# Side-chain variants of a minibinder against a CheW-like domain

The target is a CheW-like domain-containing protein from Gammaproteobacteria, and the sequence used here may cover just one domain of it. Its binding site combines a helical stretch near the N-terminus with largely hydrophobic strands and several polar loops.

Target sequence: MAQAQLPTLGQTTLLSATTGKLDVCLLPLWQKRLLLPAVTVLDVLPATGIKSPKKAKKNGLLGQILWNSEQVPVVNFEVLCGLSAASEPQKVAIIHSINHNEKLSHYAIALQAEPLAVKVKIAELEDLEKATVTAMEYLQVRYQEAMAVIPDLDALEAKILTLI

Starting binder sequence: SLREFRMLMIIVYFSFKFMLVLLEEELARASGGDKERIRRQIEDLIELYIRSAMKIIENYIRELQQ

A model of the two together, with the target as the first chain:
Amino acid sequence: MAQAQLPTLGQTTLLSATTGKLDVCLLPLWQKRLLLPAVTVLDVLPATGIKSPKKAKKNGLLGQILWNSEQVPVVNFEVLCGLSAASEPQKVAIIHSINHNEKLSHYAIALQAEPLAVKVKIAELEDLEKATVTAMEYLQVRYQEAMAVIPDLDALEAKILTLI
Amino acid sequence: SLREFRMLMIIVYFSFKFMLVLLEEELARASGGDKERIRRQIEDLIELYIRSAMKIIENYIRELQQ
Repeated sequence: MAQAQLPTLGQTTLLSATTGKLDVCLLPLWQKRLLLPAVTVLDVLPATGIKSPKKAKKNGLLGQILWNSEQVPVVNFEVLCGLSAASEPQKVAIIHSINHNEKLSHYAIALQAEPLAVKVKIAELEDLEKATVTAMEYLQVRYQEAMAVIPDLDALEAKILTLI
Repeated sequence: SLREFRMLMIIVYFSFKFMLVLLEEELARASGGDKERIRRQIEDLIELYIRSAMKIIENYIRELQQ
């Protein structure tokens, strides 16, 4: 399934971007929303499956969740960026890493609610250049009436590797 | 605009890296003729990424010249 569609998906995704058309996923966190390419979000699971470590840590690693027979680390992105956690997660989004590493193929981002997959035109996004970005954030943007953050996935994955 | 350019390049980069990792993982599991097919897919993906990135850069440069 994924193998048969990968060349077509790559052509559609990359070619659409040259005309300013993006398929993205908005991930609702507590204080922010993340904006990611839709292709990187593989699944959404209930947070009830998270298994926390015996010694709870305030470093943003919440534990692990079972997905497709694999134990996947679960992180709170906002805590990794230095914010306080607000409440228990409702969902997790399973993300495929964008870097080669046998120790981290997938990870999960804790969410407050169900993510939204949308088709946007680049002109509908406003880069808030003056906004202060925290660690693991590239840009803060406005989409319609709400704020979102484009995360630095390379930095995020490097940070997760230090925690597992 | 510089703003649009930055956002486009970041999203294209993440999308490319994701697809490349999937193909590299598939290549690692493959054998025989499937390895050669997957290597070709990787080459095609890299070429598509370069062409897409260059197009975005060209559009940005054209905007600056107006």

The binder has 66 residues. Its first helix makes most of the interface, while its second lies against the target's N-terminal stretch. All structures and binding effects described here are computed predictions, not measurements. Each trial mutates the best design so far, called the parent, and is compared with it.

## 1. Leu22 to Met

With Leu22 to Met, the binder's predicted hold on the target is essentially unchanged. Both side chains reach from the first helix to target Leu6 and His96, so a flexible hydrophobic residue appears to serve as well as a branched one. The parent keeps leucine.

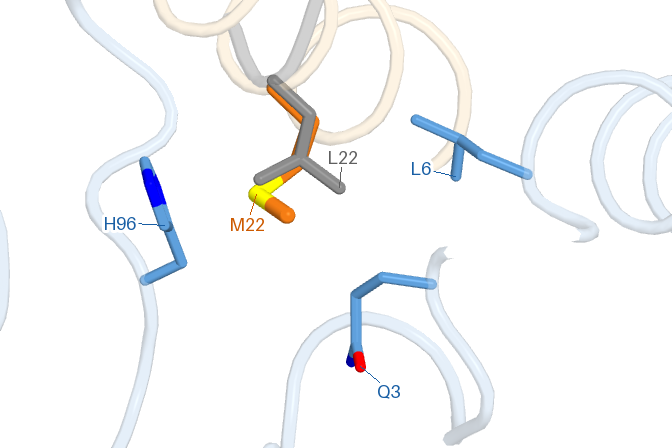
Binder Leu22 to Met beside target Gln3, Leu6 and His96, with the old side chain in gray, the new one in orange and target residues in blue. Throughout, dashed lines are the polar contacts of just the one model drawn; the text counts only contacts that most of the models share.

## 2. Arg3 to Trp

Arg3 to Trp, placed in the parent, seems inconsequential for predicted binding. Near the start of the first helix, arginine touches target Asp127 and forms a salt bridge with Glu129. Tryptophan gives up the bridge and spreads over target Ile122, Leu125, Glu126, Asp127 and Val141. The added packing may only repay the lost charge pair, and the mutation is not kept.

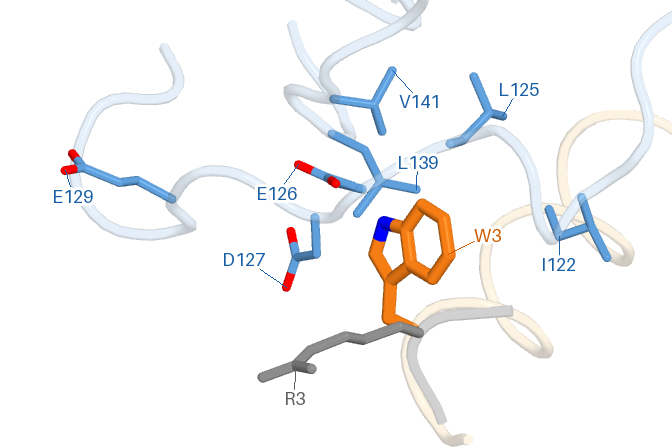
Binder Arg3 to Trp among target Ile122, Leu125, Asp127, Glu129 and Val141.

## 3. Ile56 to Leu

Upon mutation of Ile56 to Leu, the complex is expected to form about as readily. Either isomer rests against target Thr18 from the second helix, suggesting that this contact is indifferent to where the side chain branches. Isoleucine stays.

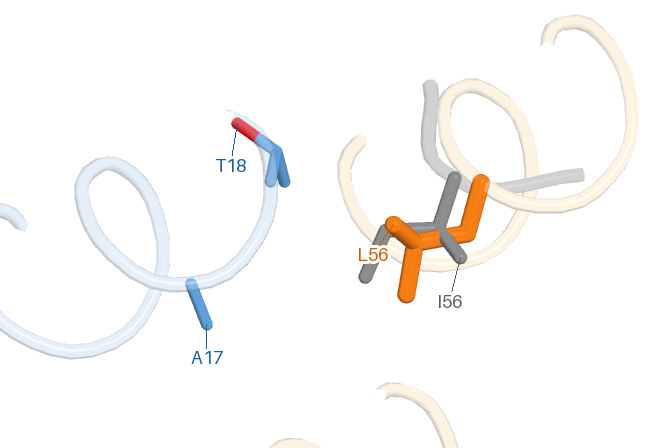
Binder Ile56 to Leu next to target Ala17 and Thr18.

## 4. Ile11 to Met and Ser15 to Ala

With Ile11 to Met and Ser15 to Ala, the modelled binder grips the target about the same. Methionine keeps isoleucine's contacts with target Leu22 and Pro37 and extends to Leu35 and Leu36. Alanine settles against target Thr13, which serine only grazes. The extra hydrophobic contact brings no clear net benefit, and neither mutation is kept.

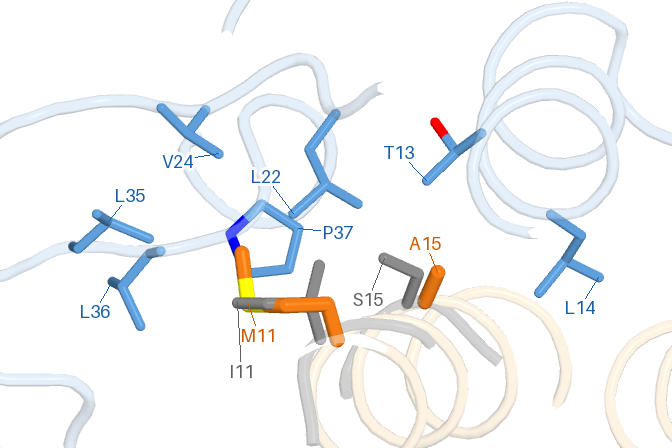
Binder Ile11 to Met and Ser15 to Ala with target Thr13, Leu22, Leu35, Leu36 and Pro37.

## 5. Leu22 to Asp

With Leu22 to Asp, the predicted hold on the target loosens. The variant cannot be placed reliably, so its contacts are unknown. A short, charged side chain is probably a poor cover for target Leu6 and His96, where leucine and methionine both fit. The parent stands.

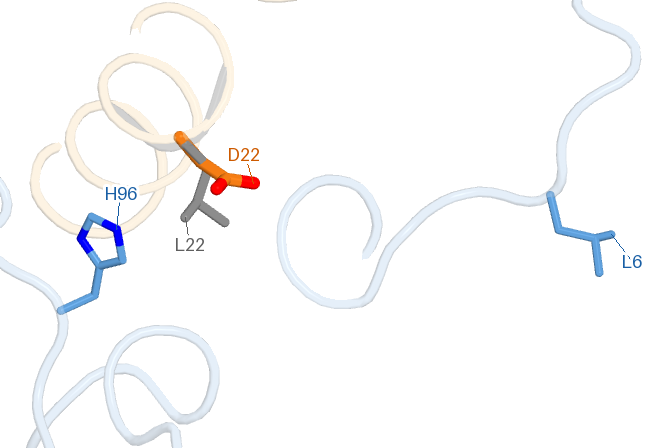
The site of binder Leu22 to Asp, with target Leu6 and His96.

## 6. Arg6 to Glu

Arg6 to Glu appears to matter little for computed binding. The salt bridge to target Asp127 disappears, and glutamate leans on target Leu139 instead. Since even a charge reversal is tolerated, that bridge is probably dispensable. The parent retains arginine.

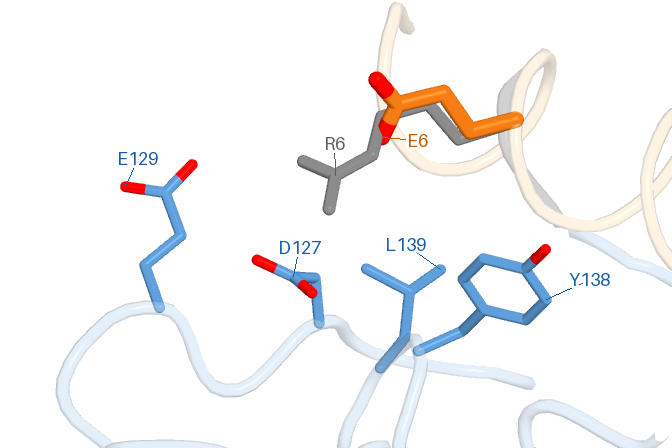
Binder Arg6 to Glu near target Asp127, Glu129, Tyr138 and Leu139.

## 7. Met7 to Arg

Upon mutation of Met7 to Arg, the complex is predicted to form far less readily. Methionine sits in a hydrophobic cluster of target Ile122, Leu125, Leu139 and Val141. No dependable bound structure emerges for arginine, but burying a charge among those side chains would likely be costly. Methionine stays.

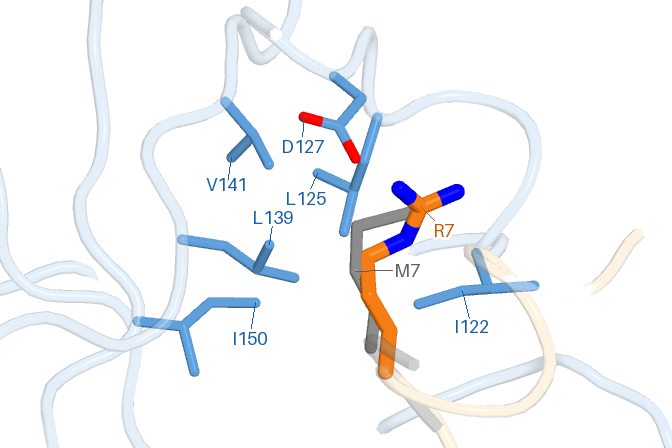
The site of binder Met7 to Arg, surrounded by target Ile122, Leu125, Leu139, Val141 and Ile150.

## 8. Lys17 to Tyr and Glu24 to His

With Lys17 to Tyr and Glu24 to His, the binder is expected to grip the target much worse. In the parent, lysine lies along target Ile98, hydrogen bonds to Asn99 and pairs with Asp154, while binder Glu24 merely brushes target His100. The variant's placement is uncertain. Losing the lysine's interactions is a plausible cause, though the mutations are not tested separately. Both are dropped.

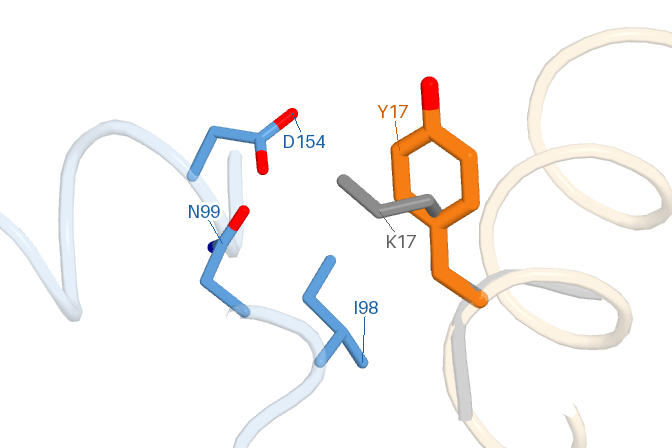
Binder Lys17 to Tyr, overlaid on the parent's pose, with target Ile98, Asn99 and Asp154.

## 9. Leu48 to Glu

With Leu48 to Glu, the computed hold stays about level. Leucine, on the second helix, meets target Gln11, Leu14 and Leu15, and glutamate retains Gln11 and Leu14. Its methylene groups may supply enough packing while the charge stays solvated. The mutation is not carried forward.

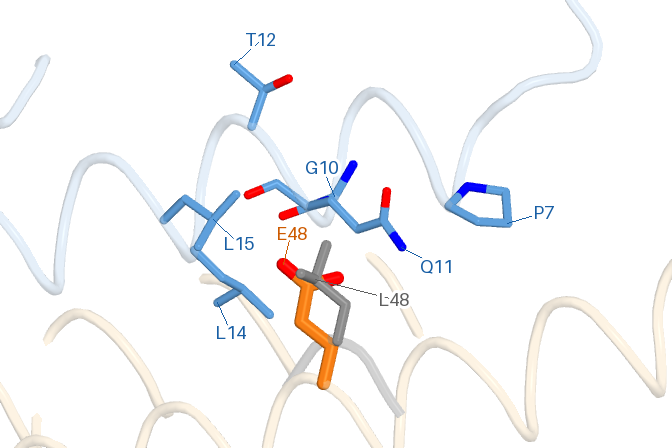
Binder Leu48 to Glu facing target Gln11, Leu14 and Leu15.

## 10. Tyr13 to Phe and Phe14 to Val

Tyr13 to Phe and Phe14 to Val together seem unfavorable to predicted binding. Position 13 loses its hydrogen bond to target Asp154 and makes no lasting contact. At position 14, the ring spans target Pro37, Ile98, Tyr138 and Pro151 through Leu153, whereas valine reaches only Pro37. Either loss could contribute, and the parent is retained.

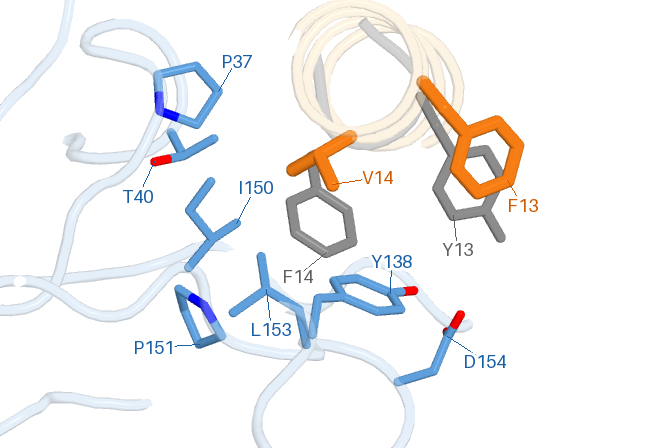
Binder Tyr13 to Phe and Phe14 to Val with target Pro37, Tyr138, Pro151, Leu153 and Asp154.

## 11. Ile10 to Asp

Upon mutation of Ile10 to Asp, the modelled complex forms far less readily. Isoleucine nestles against Tyr138 and Leu139 on a target strand. The variant has no trustworthy pose, but aspartate presumably removes that packing and brings a charge to a largely nonpolar surface. Isoleucine stays.

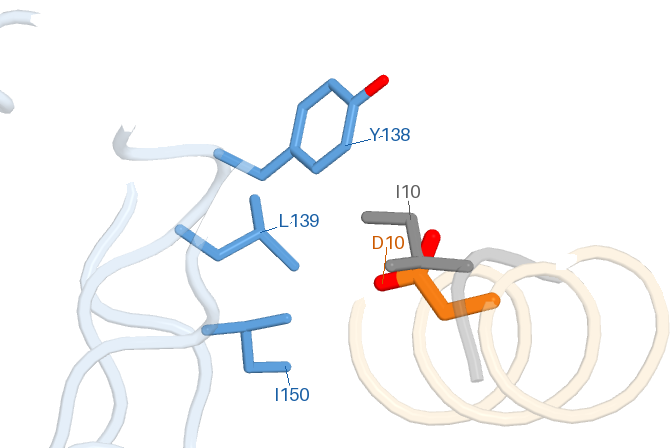
Binder Ile10 to Asp, overlaid on the parent's pose, with target Tyr138, Leu139 and Ile150.

## 12. Tyr13 to Phe

With Tyr13 to Phe alone, the binder is predicted to grip the target worse. Without the hydroxyl, the ring cannot hydrogen bond to target Asp154 and scarcely reaches it. This points to a useful polar contact, whose loss could also account for much of trial 10. Tyrosine is retained.

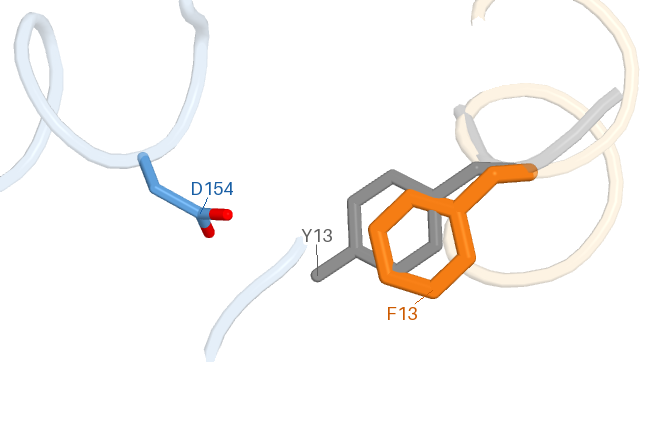
Binder Tyr13 to Phe opposite target Asp154.

## 13. Phe14 to Gln

With Phe14 to Gln, the predicted hold tightens greatly. Glutamine gives up most of the ring's broad packing, stays against target Leu153 and hydrogen bonds to the backbone of Pro151 and Leu153. The likely reason is that its amide satisfies backbone groups that phenylalanine or valine cannot pair with. This variant becomes the parent.

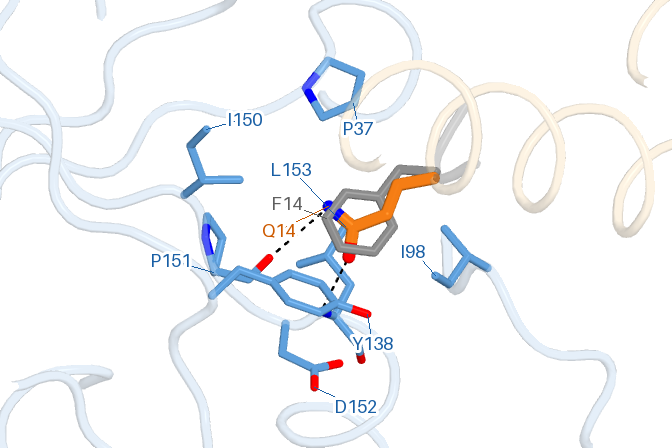
Binder Phe14 to Gln among target Pro37, Ile98, Tyr138, Pro151 and Leu153.

## 14. Leu22 to Met

Placed in the new parent, Leu22 to Met again seems inconsequential for modelled binding. Methionine preserves the contacts with target Leu6 and His96. Nearby, binder Leu23 loses touch with target Leu6, and binder Glu26 with target Gln3, at no evident net cost. The parent is unchanged.

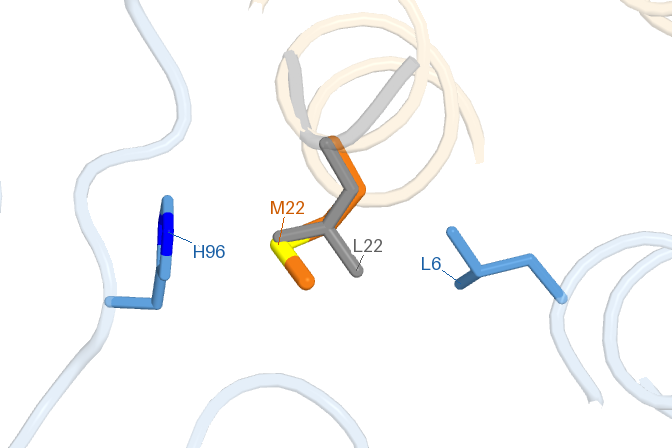
Binder Leu22 to Met beside target Leu6 and His96.

## 15. Phe18 to Val

Upon mutation of Phe18 to Val, the complex is expected to form more readily. Valine keeps the ring's partners, target Val39, Thr40 and His96, and adds Ile98, while binder Val21 regains contact with target His96. The smaller side chain may let the first helix seat more snugly. Val18 joins Gln14 in the parent.

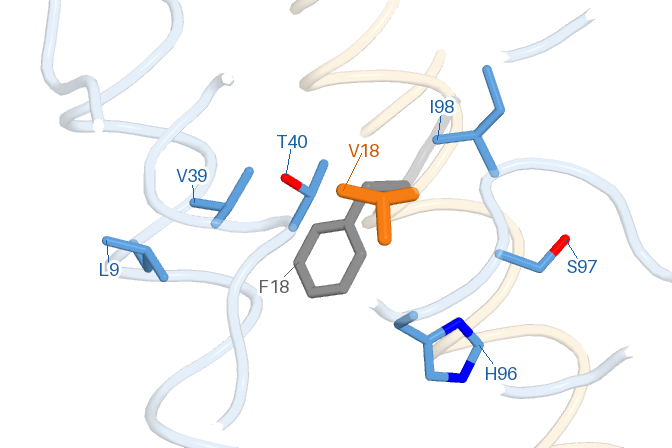
Binder Phe18 to Val against target Val39, Thr40, His96 and Ile98.

## 16. Leu8 to Tyr and Val21 to Gln

With Leu8 to Tyr and Val21 to Gln, the modelled binder grips the target far worse. Tyrosine stays on target Ile122 but leaves target Leu22 for Ala17 and Gly20. Glutamine meets the same target residues as valine (His96, Ile98, Asn99 and His100), while binder Val18 loses Ile98. Larger, more polar side chains may disturb the fit, but these modest shifts do not explain so large a drop or single out either mutation. Both are dropped.

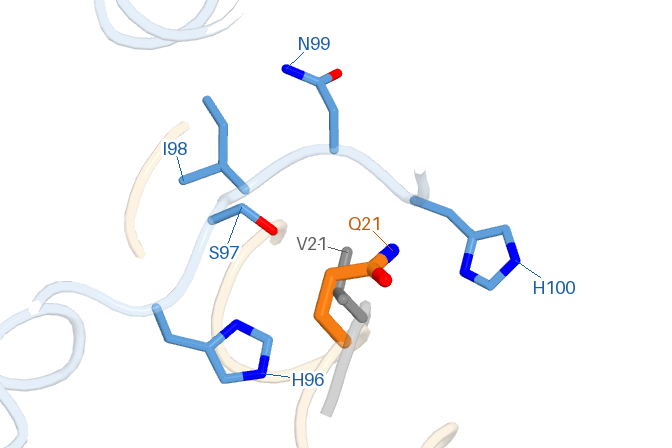
Binder Val21 to Gln alongside target His96 through His100.

## 17. Gln14 to Phe and Met19 to Gln

With Gln14 to Phe and Met19 to Gln, the computed hold loosens. Phenylalanine recovers its broad packing but forfeits the backbone hydrogen bonds to target Pro151 and Leu153. At position 19, glutamine bonds to the backbone of target Gly10 and loses methionine's contact with target Leu14. Trial 13 suggests that the reversion is responsible, leaving the effect of Gln19 unresolved. Neither is kept.

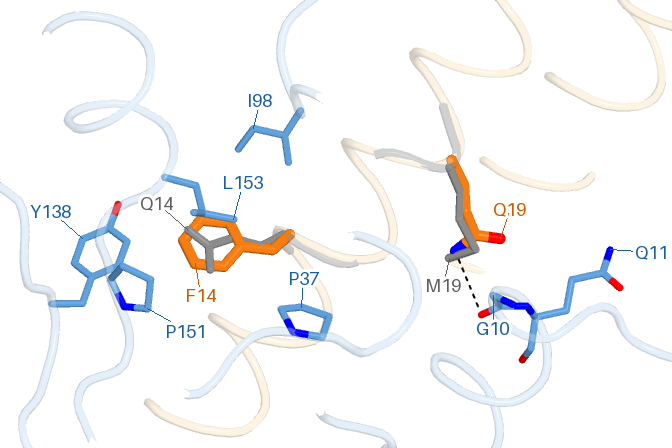
Binder Gln14 to Phe and Met19 to Gln with target Gly10, Pro37, Tyr138, Pro151 and Leu153.

## 18. Leu48 to Phe and Ser52 to Tyr

Leu48 to Phe and Ser52 to Tyr appear jointly neutral for predicted binding. Phenylalanine keeps target Leu14 and Leu15 and trades Gln11 for Thr18. Where serine touches target Leu14, tyrosine lies over Ala17 and Thr18 and bonds to the Ala17 backbone. Losses elsewhere, including binder Lys55 against target Thr18, may offset these gains. The parent stands.

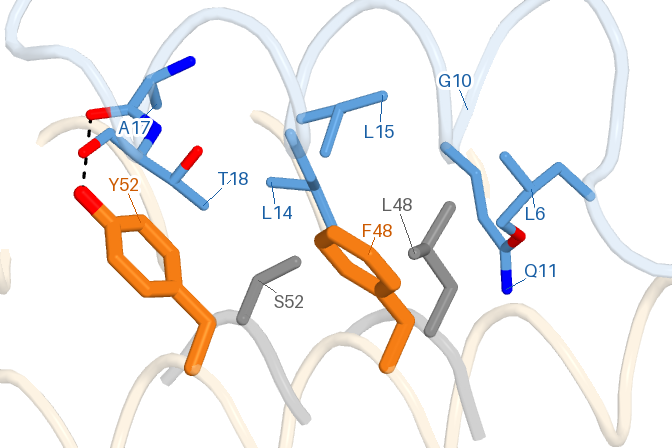
Binder Leu48 to Phe and Ser52 to Tyr along target Gln11, Leu14, Leu15, Ala17 and Thr18.

## 19. Arg3 to Phe and Leu22 to Met

Upon mutation of Arg3 to Phe and Leu22 to Met, the complex is predicted to form more readily. Phenylalanine exchanges the salt bridge to target Glu129 for packing across Leu125, Glu126, Asp127, Leu139 and Val141. Methionine keeps target Leu6 and His96. Having been neutral alone in earlier parents, it is the less likely source of the gain.

Aromatic character is not sufficient, since tryptophan is neutral in trial 2. The smaller ring may fit better, although the parents also differ. Both mutations are carried forward.

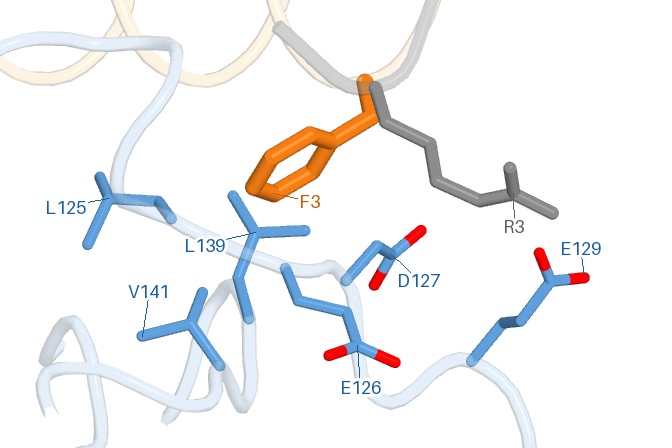
Binder Arg3 to Phe among target Leu125, Glu126, Asp127, Glu129, Leu139 and Val141.

## The final design

The best design comes from trial 19 and carries Arg3 to Phe, Phe14 to Gln, Phe18 to Val and Leu22 to Met. Its interface is confidently modelled, and its predicted binding is far better than that of the start.

Final binder sequence: SLFEFRMLMIIVYQSFKVMLVMLEEELARASGGDKERIRRQIEDLIELYIRSAMKIIENYIRELQQ

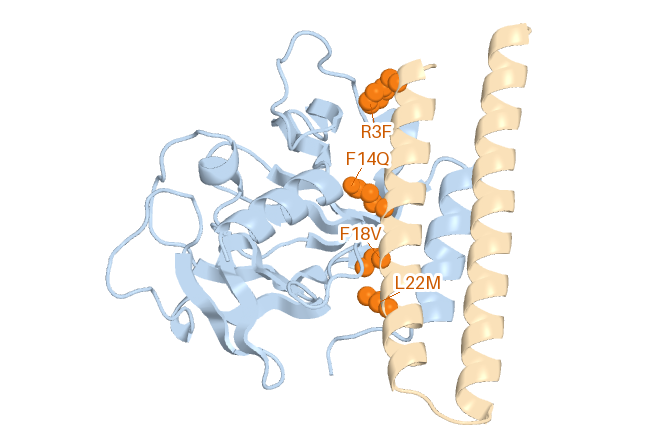
The whole final complex, with the target in pale blue, the binder in pale orange and side chains that differ from the start as orange spheres.

## What this target wants from a binder

The predictions favor an interface carried by the first helix, with a polar center between hydrophobic patches. At the center, binder Gln14 gives the largest gain and pairs with the backbone of target Pro151 and Leu153. Beside it, target Asp154 favors the hydroxyl of binder Tyr13 and probably the positive charge of Lys17.

On one side, binder Met7 and Ile10, probably helped by Phe3, supply nonpolar cover for target Leu125, Tyr138, Leu139 and Val141. On the other, around target His96, the predictions favor a compact valine at binder position 18 and leucine or methionine at 22. Position 6 and the second helix tolerate the changes tried, without benefit.

The predictions argue against the charged residues tried at binder positions 7, 10 and 22, against phenylalanine at 13, 14 or 18, and against combining Tyr8 with Gln21 or Tyr17 with His24. Overall, they favor matching each patch in size and polarity over simply touching more of the target.